# Mutations in a minibinder against ribosomal protein uL16

Target, large ribosomal subunit protein uL16 from *Bacteroides fragilis*: MLQPKKTKFRRQQKGRAKGNAQRGNQLAFGSFGIKALETKWITGRQIEAARIAVTRYMQRQGQIWIRIFPDKPITRKPADVRMGKGKGSPEGFVAPVTPGRIIIEAEGVSYEIAKEALRLAAQKLPITTKFVVRRDYDIQNQNA

Starting minibinder, 64 residues: GERRERARRAYRELLRGWVQEVQRYFADGSIDAAEAKAMLRWLIRQAQDEEDREAIRRMLAEVQ

Here is the predicted structure of the unmutated complex.
Amino acid sequence: MLQPKKTKFRRQQKGRAKGNAQRGNQLAFGSFGIKALETKWITGRQIEAARIAVTRYMQRQGQIWIRIFPDKPITRKPADVRMGKGKGSPEGFVAPVTPGRIIIEAEGVSYEIAKEALRLAAQKLPITTKFVVRRDYDIQNQNA
Amino acid sequence: GERRERARRAYRELLRGWVQEVQRYFADGSIDAAEAKAMLRWLIRQAQDEEDREAIRRMLAEVQ
């Protein structure tokens, strides 16, 4: 046995993830986004539903980015379930988020469209979120 | 320059990092083949261009 579980546990250390809550708490790809306001695990299905909601409202105009990845396994699998078949679902995995984490970013649409699109996406998530705008966007609005 | 092009390259790198995480977890036994396939299939859906999508599909095909 090669010690990979110990290394995996260290990377899943809650203190490290929580201590880096400021990591990924700023928009990096788009002008708009939503950020988490509470600590929660978000499933891959919830993330995908949110992605579809924002994409649908934006009518495939512009672009969106998902900033979180559901790579944390959940241990609620019954032991006598037929393991090794029918396991193509990401429902057994979650993305841990903490307050301040950016979840989805959007670009290429107006402020009003992005705000509503991301609001609809947030309705698919199990957490309270806040709509955020990139800081230089506010400067551009004031100059306009 | 162009924000869209810069964002595309940066997100490509983010996706590649997540693919590498899946590969490492599969190689060290932290996840099984079905879990790895599910994660890669999800990452394919996040890809923004066909080149990245095809690259991830190749990884998916190698996972059994």
């Amino acid at each position: 046995m090669l010690q990979p579980k110990k290394t995996k546990f260290r990377r899943q250390q809650k203190g490290r993830a929580k201590g880096n809550a400021q990591r990924g708490n700023q928009l990096a790809f788009g002008s708009f986004g939503i950020k988490a306001l509470e600590t929660k695990w978000i499933t891959g299905r919830q993330i995908e539903a949110a992605r579809i909601a924002v994409t649908r409202y934006m009518q495939r105009q512009g672009q969106i980015w998902i900033r979180i990845f559901p790579d944390k396994p959940i241990t609620r699998k019954p032991a006598d379930v037929r393991m090794g078949k029918g396991k193509g679902s990401p429902e057994g995995f979650v993305a841990p988020v903490t307050p301040g984490r950016i979840i989805i970013e959007a670009e290429g649409v107006s402020y009003e469209i992005a705000k509503e699109a991301l609001r609809l996406a947030a309705q698919k998530l199990p957490i309270t979120t806040k709509f955020v705008v990139r800081r230089d966007y506010d400067i551009q609005n004031q100059n306009a | 320059g162009e924000r869209r092009e810069r964002a595309r390259r940066a997100y490509r790198e983010l996706l590649r990092g997540w693919v590498q995480e899946v590969q490492r977890y599969f190689a060290d036994g932290s996840i099984d083949a079905a879990e790895a396939k599910a994660m890669l299939r999800w990452l394919i859906r996040q890809a923004q261009d066909e080149e990245d999508r095809e690259a991830i599909r190749r990884m998916l095909a190698e996972v059994q």

The site centres on target strand Q63–I66 and the following loop, R67–P73. Target F29, I47, W65, I66, F69 and F93 offer nonpolar surface, while E48, R51 and D71 supply charges. The binder meets this site with two helices and adjoining loops.

All structures and binding outcomes here are computational estimates, and none has been measured. Each trial mutates the baseline, the best design so far, which is initially the starting sequence.

## Trial 1: W18N/Q48N

Binder W18, in helix 1, rests against target R67, I68 and F69, while binder loop residue Q48 hydrogen-bonds to target Q63 and the I64 backbone. Changing both to asparagine is predicted to be harmful. In a shifted pose, N18 reaches only target F69, and N48 keeps the backbone bond but loses the bond to target Q63. Either loss could contribute.

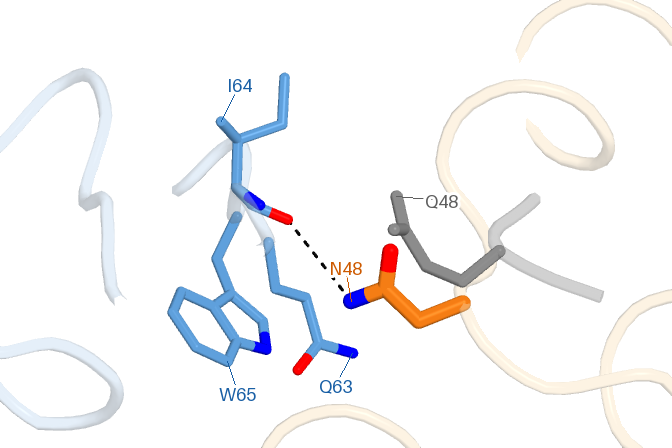
Q48N beside target Q63, I64 and W65, with the old side chain gray, the new one orange and target residues blue. The close-ups each come from a single predicted structure, whose polar contacts are dashed; the text counts only contacts that most of the models share.

## Trial 2: W18N/E35Q

The removal of binder W18 from target R67–F69 is now paired with a mutation of E35, a helix 2 residue without steady target contact. The modelled interface is about as good as before, and the baseline stays. The binder shifts, N18 touches only target F69, and Q35 meets target F93, possibly offsetting the missing ring.

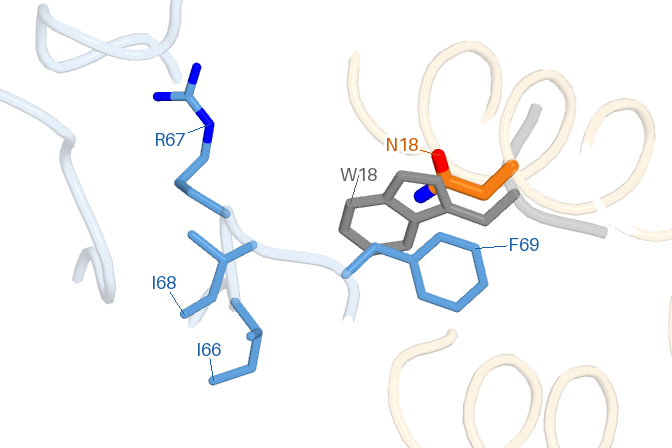
W18N beside target I66, R67, I68 and F69.

## Trial 3: W18I/I31F

Isoleucine replaces binder W18 over target R67–F69, and phenylalanine replaces loop residue I31, which touches target F93. By the model, this design is less likely to bind. It cannot be placed reliably on the target, so contacts offer no explanation.

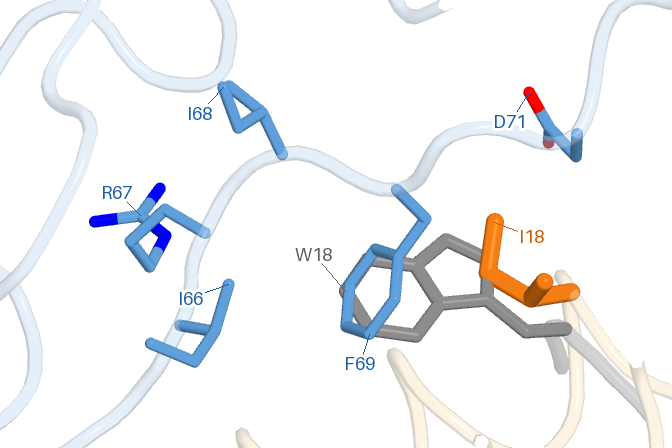
W18I with target I66–F69 and D71.

## Trial 4: W18R/E35Q

Binder W18, lying along target R67–F69, becomes arginine, and the unengaged E35 becomes glutamine. The modelled interface deteriorates. R18 touches target F69 but lies near target R101, and although Q35 reaches target F93, binder A7 and Y11 leave target F29. Repulsion between the arginines may help displace helix 1.

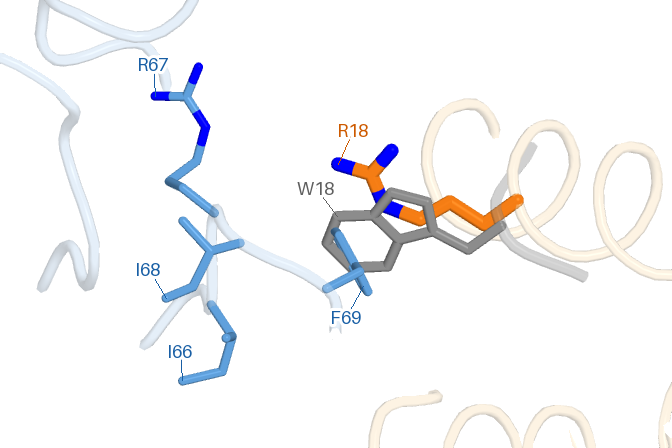
W18R against target I66–F69.

## Trial 5: R3N/Y11E

In binder helix 1, R3 has no steady partner, whereas Y11 nestles against target F29 and W65 and hydrogen-bonds to the target I66 backbone. The two mutations together are predicted to be harmful. The pose moves, and E11 only grazes target I64 and W65. A carboxylate is probably a poor substitute for a ring on this aromatic patch, though R3N is not tested separately.

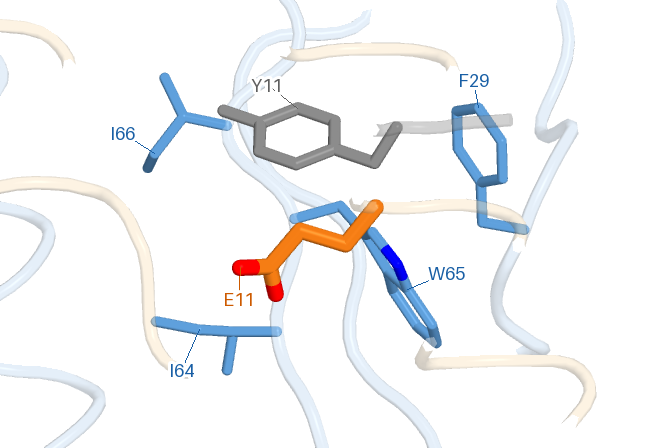
Y11E near target F29, I64, W65 and I66.

## Trial 6: Y11I/G29D

Isoleucine replaces binder Y11, the partner of target F29, W65 and I66, and aspartate replaces G29, a binder loop residue with no lasting contact. The model makes this design far less likely to bind and yields no trustworthy pose. Losing the ring or the flexible glycine could be responsible, but no contacts can decide between them.

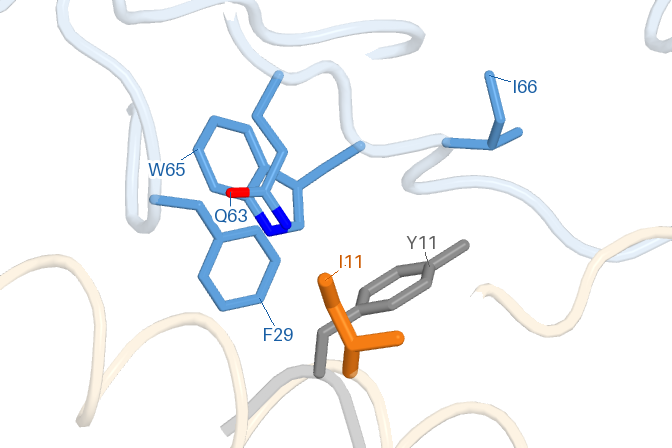
Y11I with target F29, Q63, W65 and I66.

## Trial 7: Y11S

Binder Y11 alone changes, exchanging the ring that meets target F29 and W65 for a short polar side chain. The mutation is predicted to be harmful. S11 merely brushes target Q63 and W65, the bond to the target I66 backbone disappears, and the binder shifts. Serine keeps a hydroxyl but apparently lacks the necessary reach and packing surface.

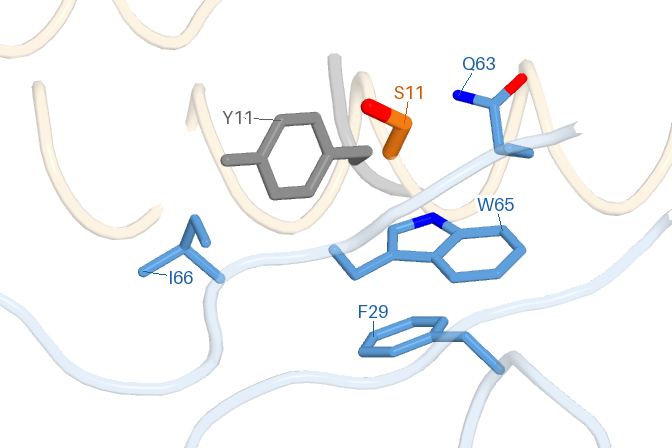
Y11S beside target F29, Q63, W65 and I66.

## Trial 8: Q48W

Binder Q48, hydrogen-bonded to target Q63 and the I64 backbone, becomes tryptophan. The modelled interface deteriorates. W48 lies against target Q63 and W65 but makes neither bond, which suggests that added bulk cannot replace polar pairing with this strand.

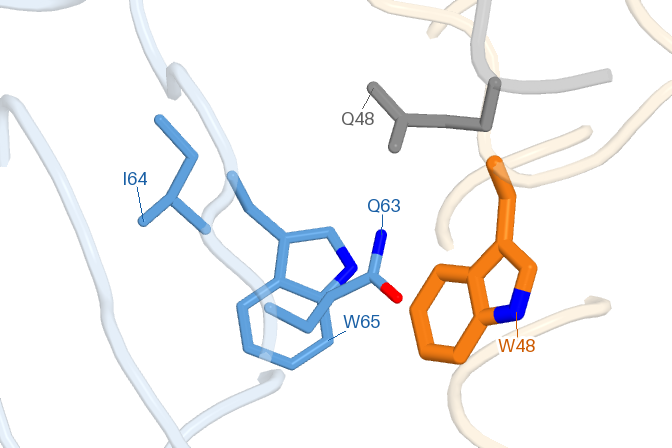
Q48W against target Q63, I64 and W65.

## Trial 9: Y11F/E21Y

Binder Y11, bonded to the target I66 backbone, loses its hydroxyl, while E21, a helix 1 acid near the acidic target D71, becomes tyrosine. The pair is predicted to be harmless, but is not carried forward. F11 still contacts target F29 and W65, and Y21 only skims target D71. The ring at position 11 seems to matter more than its hydrogen bond, although removing the repulsion at position 21 could mask a cost.

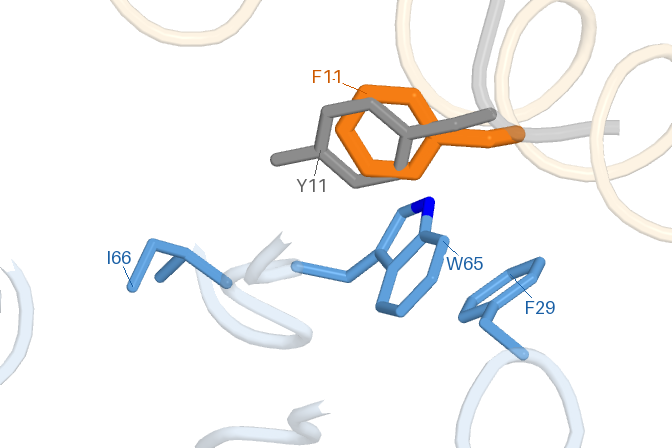
Y11F among target F29, W65 and I66.

## Trial 10: W18N

Binder W18, which spans target R67–F69, now becomes asparagine on its own. Binding is less likely, by the model. N18 retains only target F69, and new contacts with target R51 in the shifted pose do not appear to replace the broad indole. Trial 2 differs only by E35Q, so that mutation seems to compensate in this background.

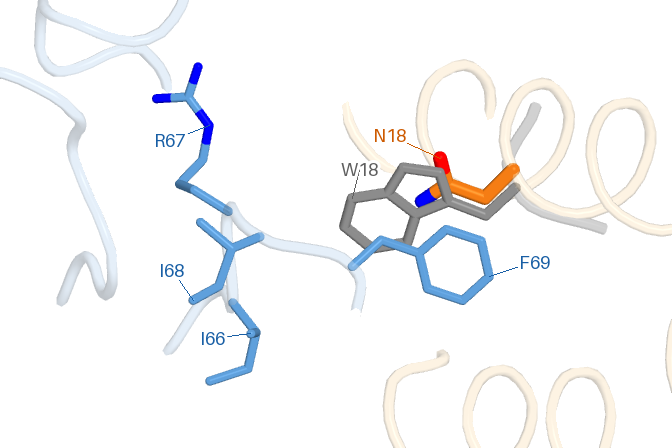
W18N with target I66–F69.

## Trial 11: A7Y/W18Y

Tyrosines replace two helix 1 residues, binder A7 against target F29 and binder W18 against target R67–F69. The combination is predicted to be harmful. No dependable pose emerges, leaving it unclear whether the added bulk at position 7 or the smaller ring at position 18 is responsible.

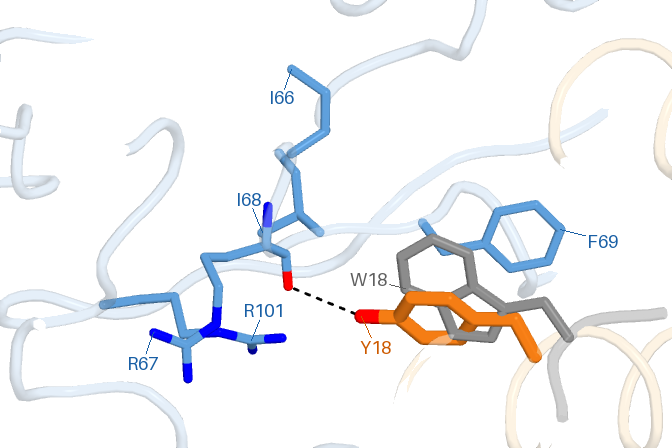
W18Y near target I66–F69 and R101.

## Trial 12: G29Q

Binder loop residue G29, which has no regular target partner, becomes glutamine. The change is predicted to be harmless, and the baseline is retained. Q29 reaches target L2, but as the pose moves, binder A7 leaves target F29 and binder W42 leaves target I47. The gain and losses may cancel.

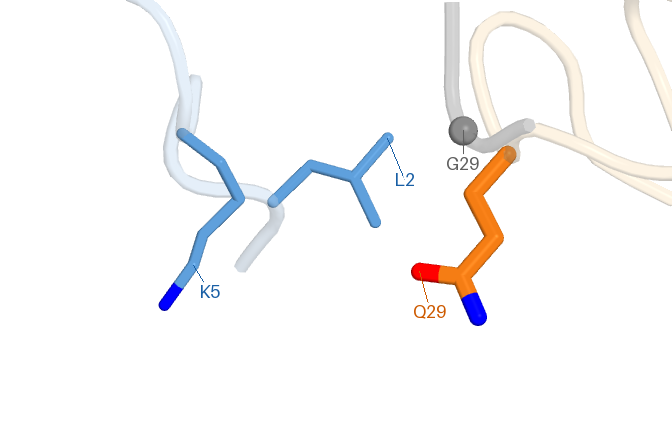
G29Q beside target L2 and K5.

## Trial 13: R3L/A7F

Leucine replaces the unengaged binder R3, and phenylalanine replaces A7, whose methyl group touches target F29. The modelled interface deteriorates. F7 makes only glancing contact with target A28, F29 and R134, and binder Q48 loses its bond to target Q63 in the altered pose. Position 7 may have little room for a ring, although both aromatic substitutions there come with a second mutation.

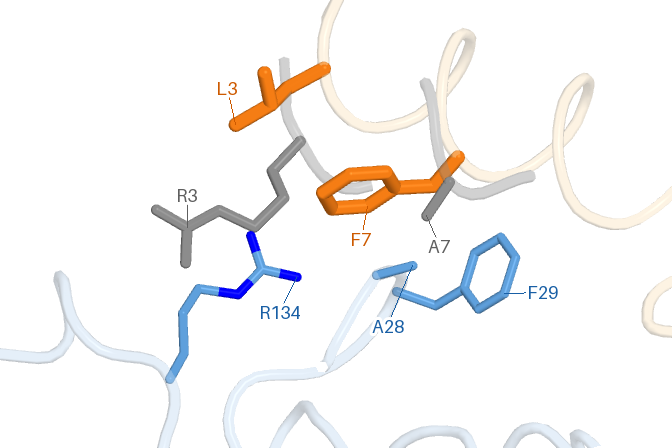
R3L/A7F near target A28, F29 and R134, with the old binder superimposed on the new pose.

## Trial 14: W42Q

Binder W42, in helix 2, sits against target I47, I66 and F69. Replacing it with glutamine is predicted to be very helpful, and this design becomes the baseline. Q42 contacts target F69 and P70, and the binder resettles so that its E21, R45 and Q46 meet target D71, R51 and I66, respectively. Despite its hydrophobic contacts, the bulky indole may have kept neighbouring residues from seating well.

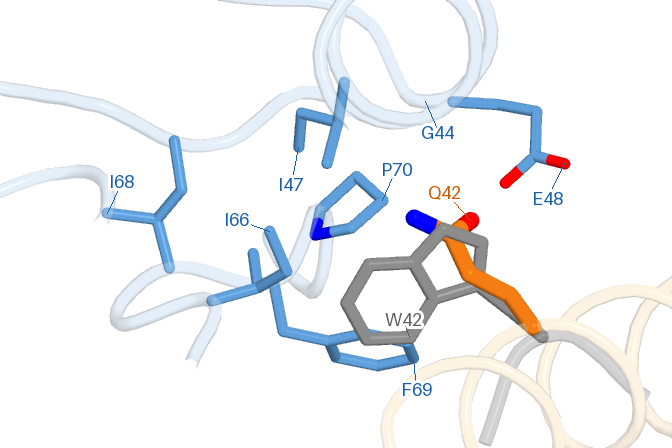
W42Q among target I47, E48, I66, F69 and P70.

## Trial 15: Q48N

Binder Q48, now touching target W65 as well as bonding to target Q63 and the I64 backbone, is shortened to asparagine. The mutation is predicted to be harmless, but is not adopted. N48 keeps only the backbone bond, while binder Q46 gains one to the target I68 backbone as the pose adjusts. Set beside Q48W, this suggests that the bond to target I64 is the more valuable contact at this position.

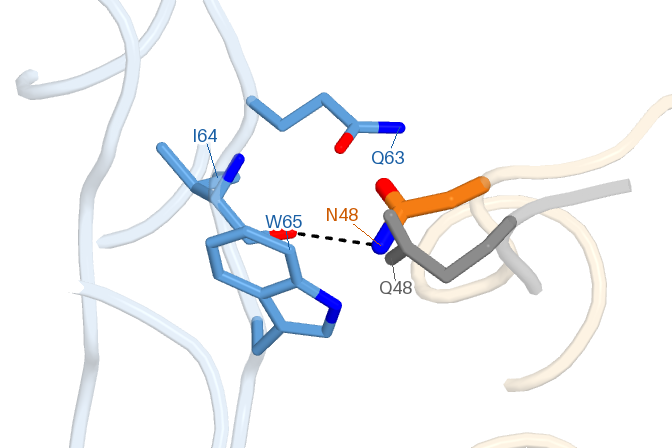
Q48N alongside target Q63, I64 and W65.

## Trial 16: E21K/D28A

In binder helix 1, E21 lies against the like-charged target D71 and becomes lysine, while D28, without steady contact, becomes alanine. The modelled interface improves, and both mutations enter the baseline. The pose shifts and K21 forms a salt bridge with target D71, whereas binder A28 remains unengaged. Turning repulsion into attraction is the likely explanation, but a contribution from D28A cannot be excluded.

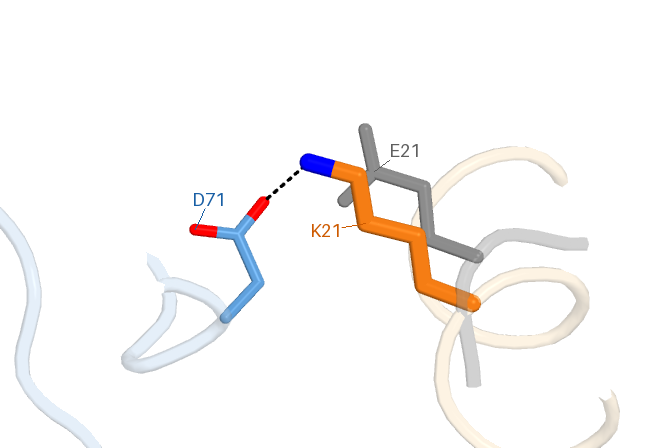
E21K opposite target D71.

## Trial 17: V19T/Q42F

Threonine replaces binder V19, a helix 1 residue with no stable target contact, and phenylalanine replaces Q42, which in this baseline touches target F69. By the model, the design is less likely to bind. F42 contacts target I47, F69 and P70, but the binder moves and its R45 no longer packs against target E48. The ring may disturb the seating of helix 2, or threonine may weaken helix 1.

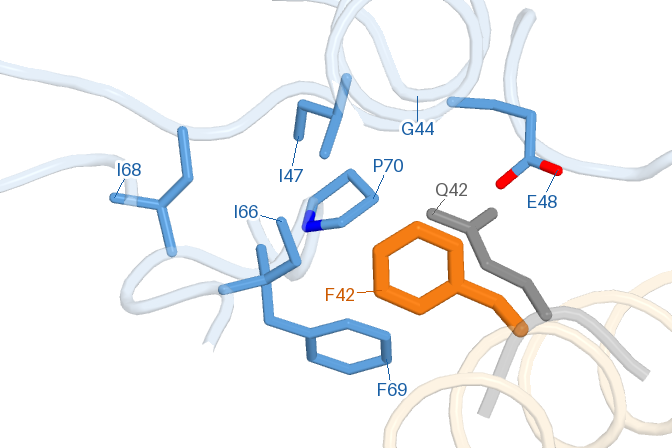
Q42F among target I47, E48, F69 and P70.

## Trial 18: E35Q/Q42F

Binder Q42, beside target F69, again becomes phenylalanine, this time with glutamine replacing the unengaged E35. The pair is predicted to be harmless, leaving the baseline in place. F42 meets target I47, F69 and P70, and Q35 meets target F93, but binder Y25 loses its contact with target F93 and its bond to the target D71 backbone. E35Q may offset a cost of the ring, although the absence of V19T could also explain the difference from trial 17.

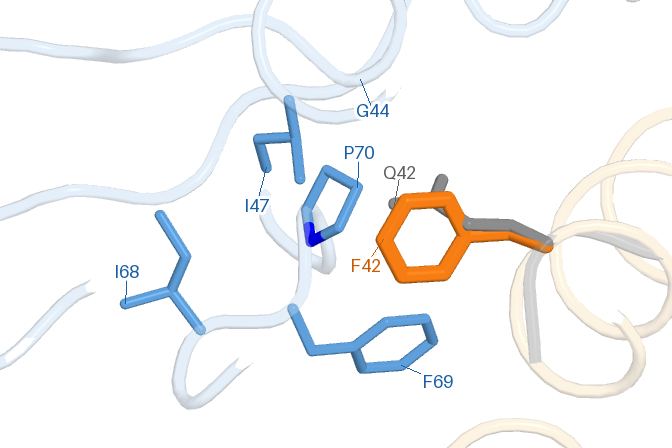
Q42F near target I47, F69 and P70, with the old binder overlaid on the new pose.

## Trial 19: E35Q/Q46Y

In binder helix 2, E35, still without a steady partner, becomes glutamine, and Q46, which touches target I66 and bonds to the target I68 backbone, becomes tyrosine. The modelled interface improves, and both mutations are kept. Y46 preserves those interactions and adds packing against target F69, while Q35 contacts target F93. Tyrosine plausibly suits a spot where nonpolar side chains border an available backbone group, but the gain belongs to the pair.

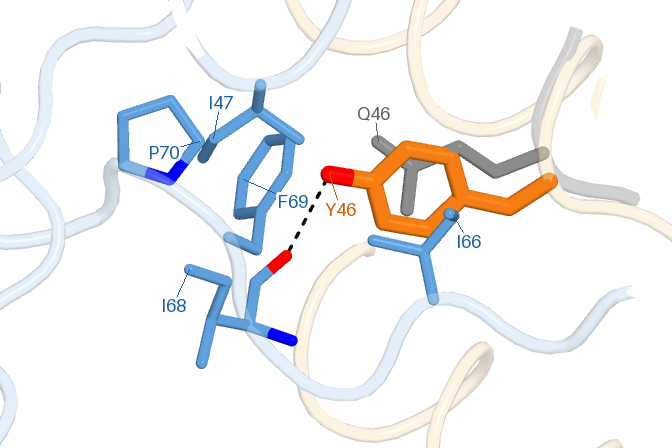
Q46Y among target I47, I66, I68, F69 and P70.

## The design with E21K/D28A/E35Q/W42Q/Q46Y

The best design overall combines the mutations of trials 14, 16 and 19. Its interface is predicted with confidence, and by the model it is far more likely to bind than the starting design.

Final sequence: GERRERARRAYRELLRGWVQKVQRYFAAGSIDAAQAKAMLRQLIRYAQDEEDREAIRRMLAEVQ

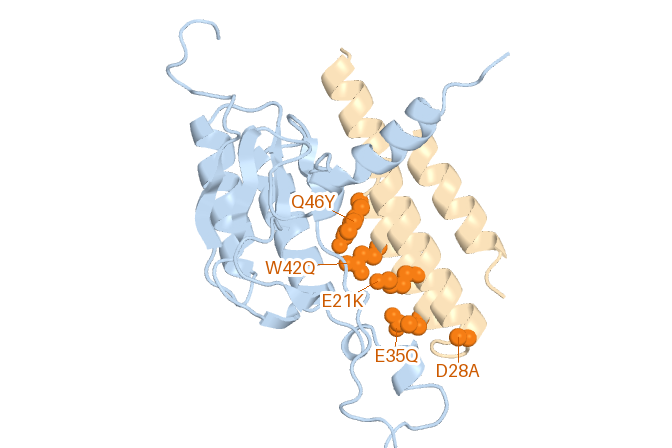
The whole final complex, with the target pale blue, the binder pale orange and side chains that differ from the start as orange spheres.

## What the target asks of a binder

The predictions favor a nonpolar surface around target F69, supplied by binder W18, V22, M39, L43 and Y46, and an aromatic ring at binder position 11 against target F29 and W65. Tryptophan is the preferred residue among those tried at position 18, whereas position 42 fares much better with glutamine than with tryptophan, and designs with phenylalanine there show no gain.

Around this core, the favored design hydrogen-bonds to the target backbone through binder Y11, Y25, Y46 and Q48, with either amide tolerated at position 48. It places a positive charge at position 21 opposite target D71, keeps binder R45 paired with target E48, and sets a neutral glutamine at position 35 against target F93. The support for binder K21 and Y46 comes from paired mutations.

The predictions argue against small, aliphatic or acidic replacements at binder position 11, giving up the indole at 18, and tryptophan at 42 or 48. Less certainly, they also disfavor a ring at position 7 and an acid facing target D71.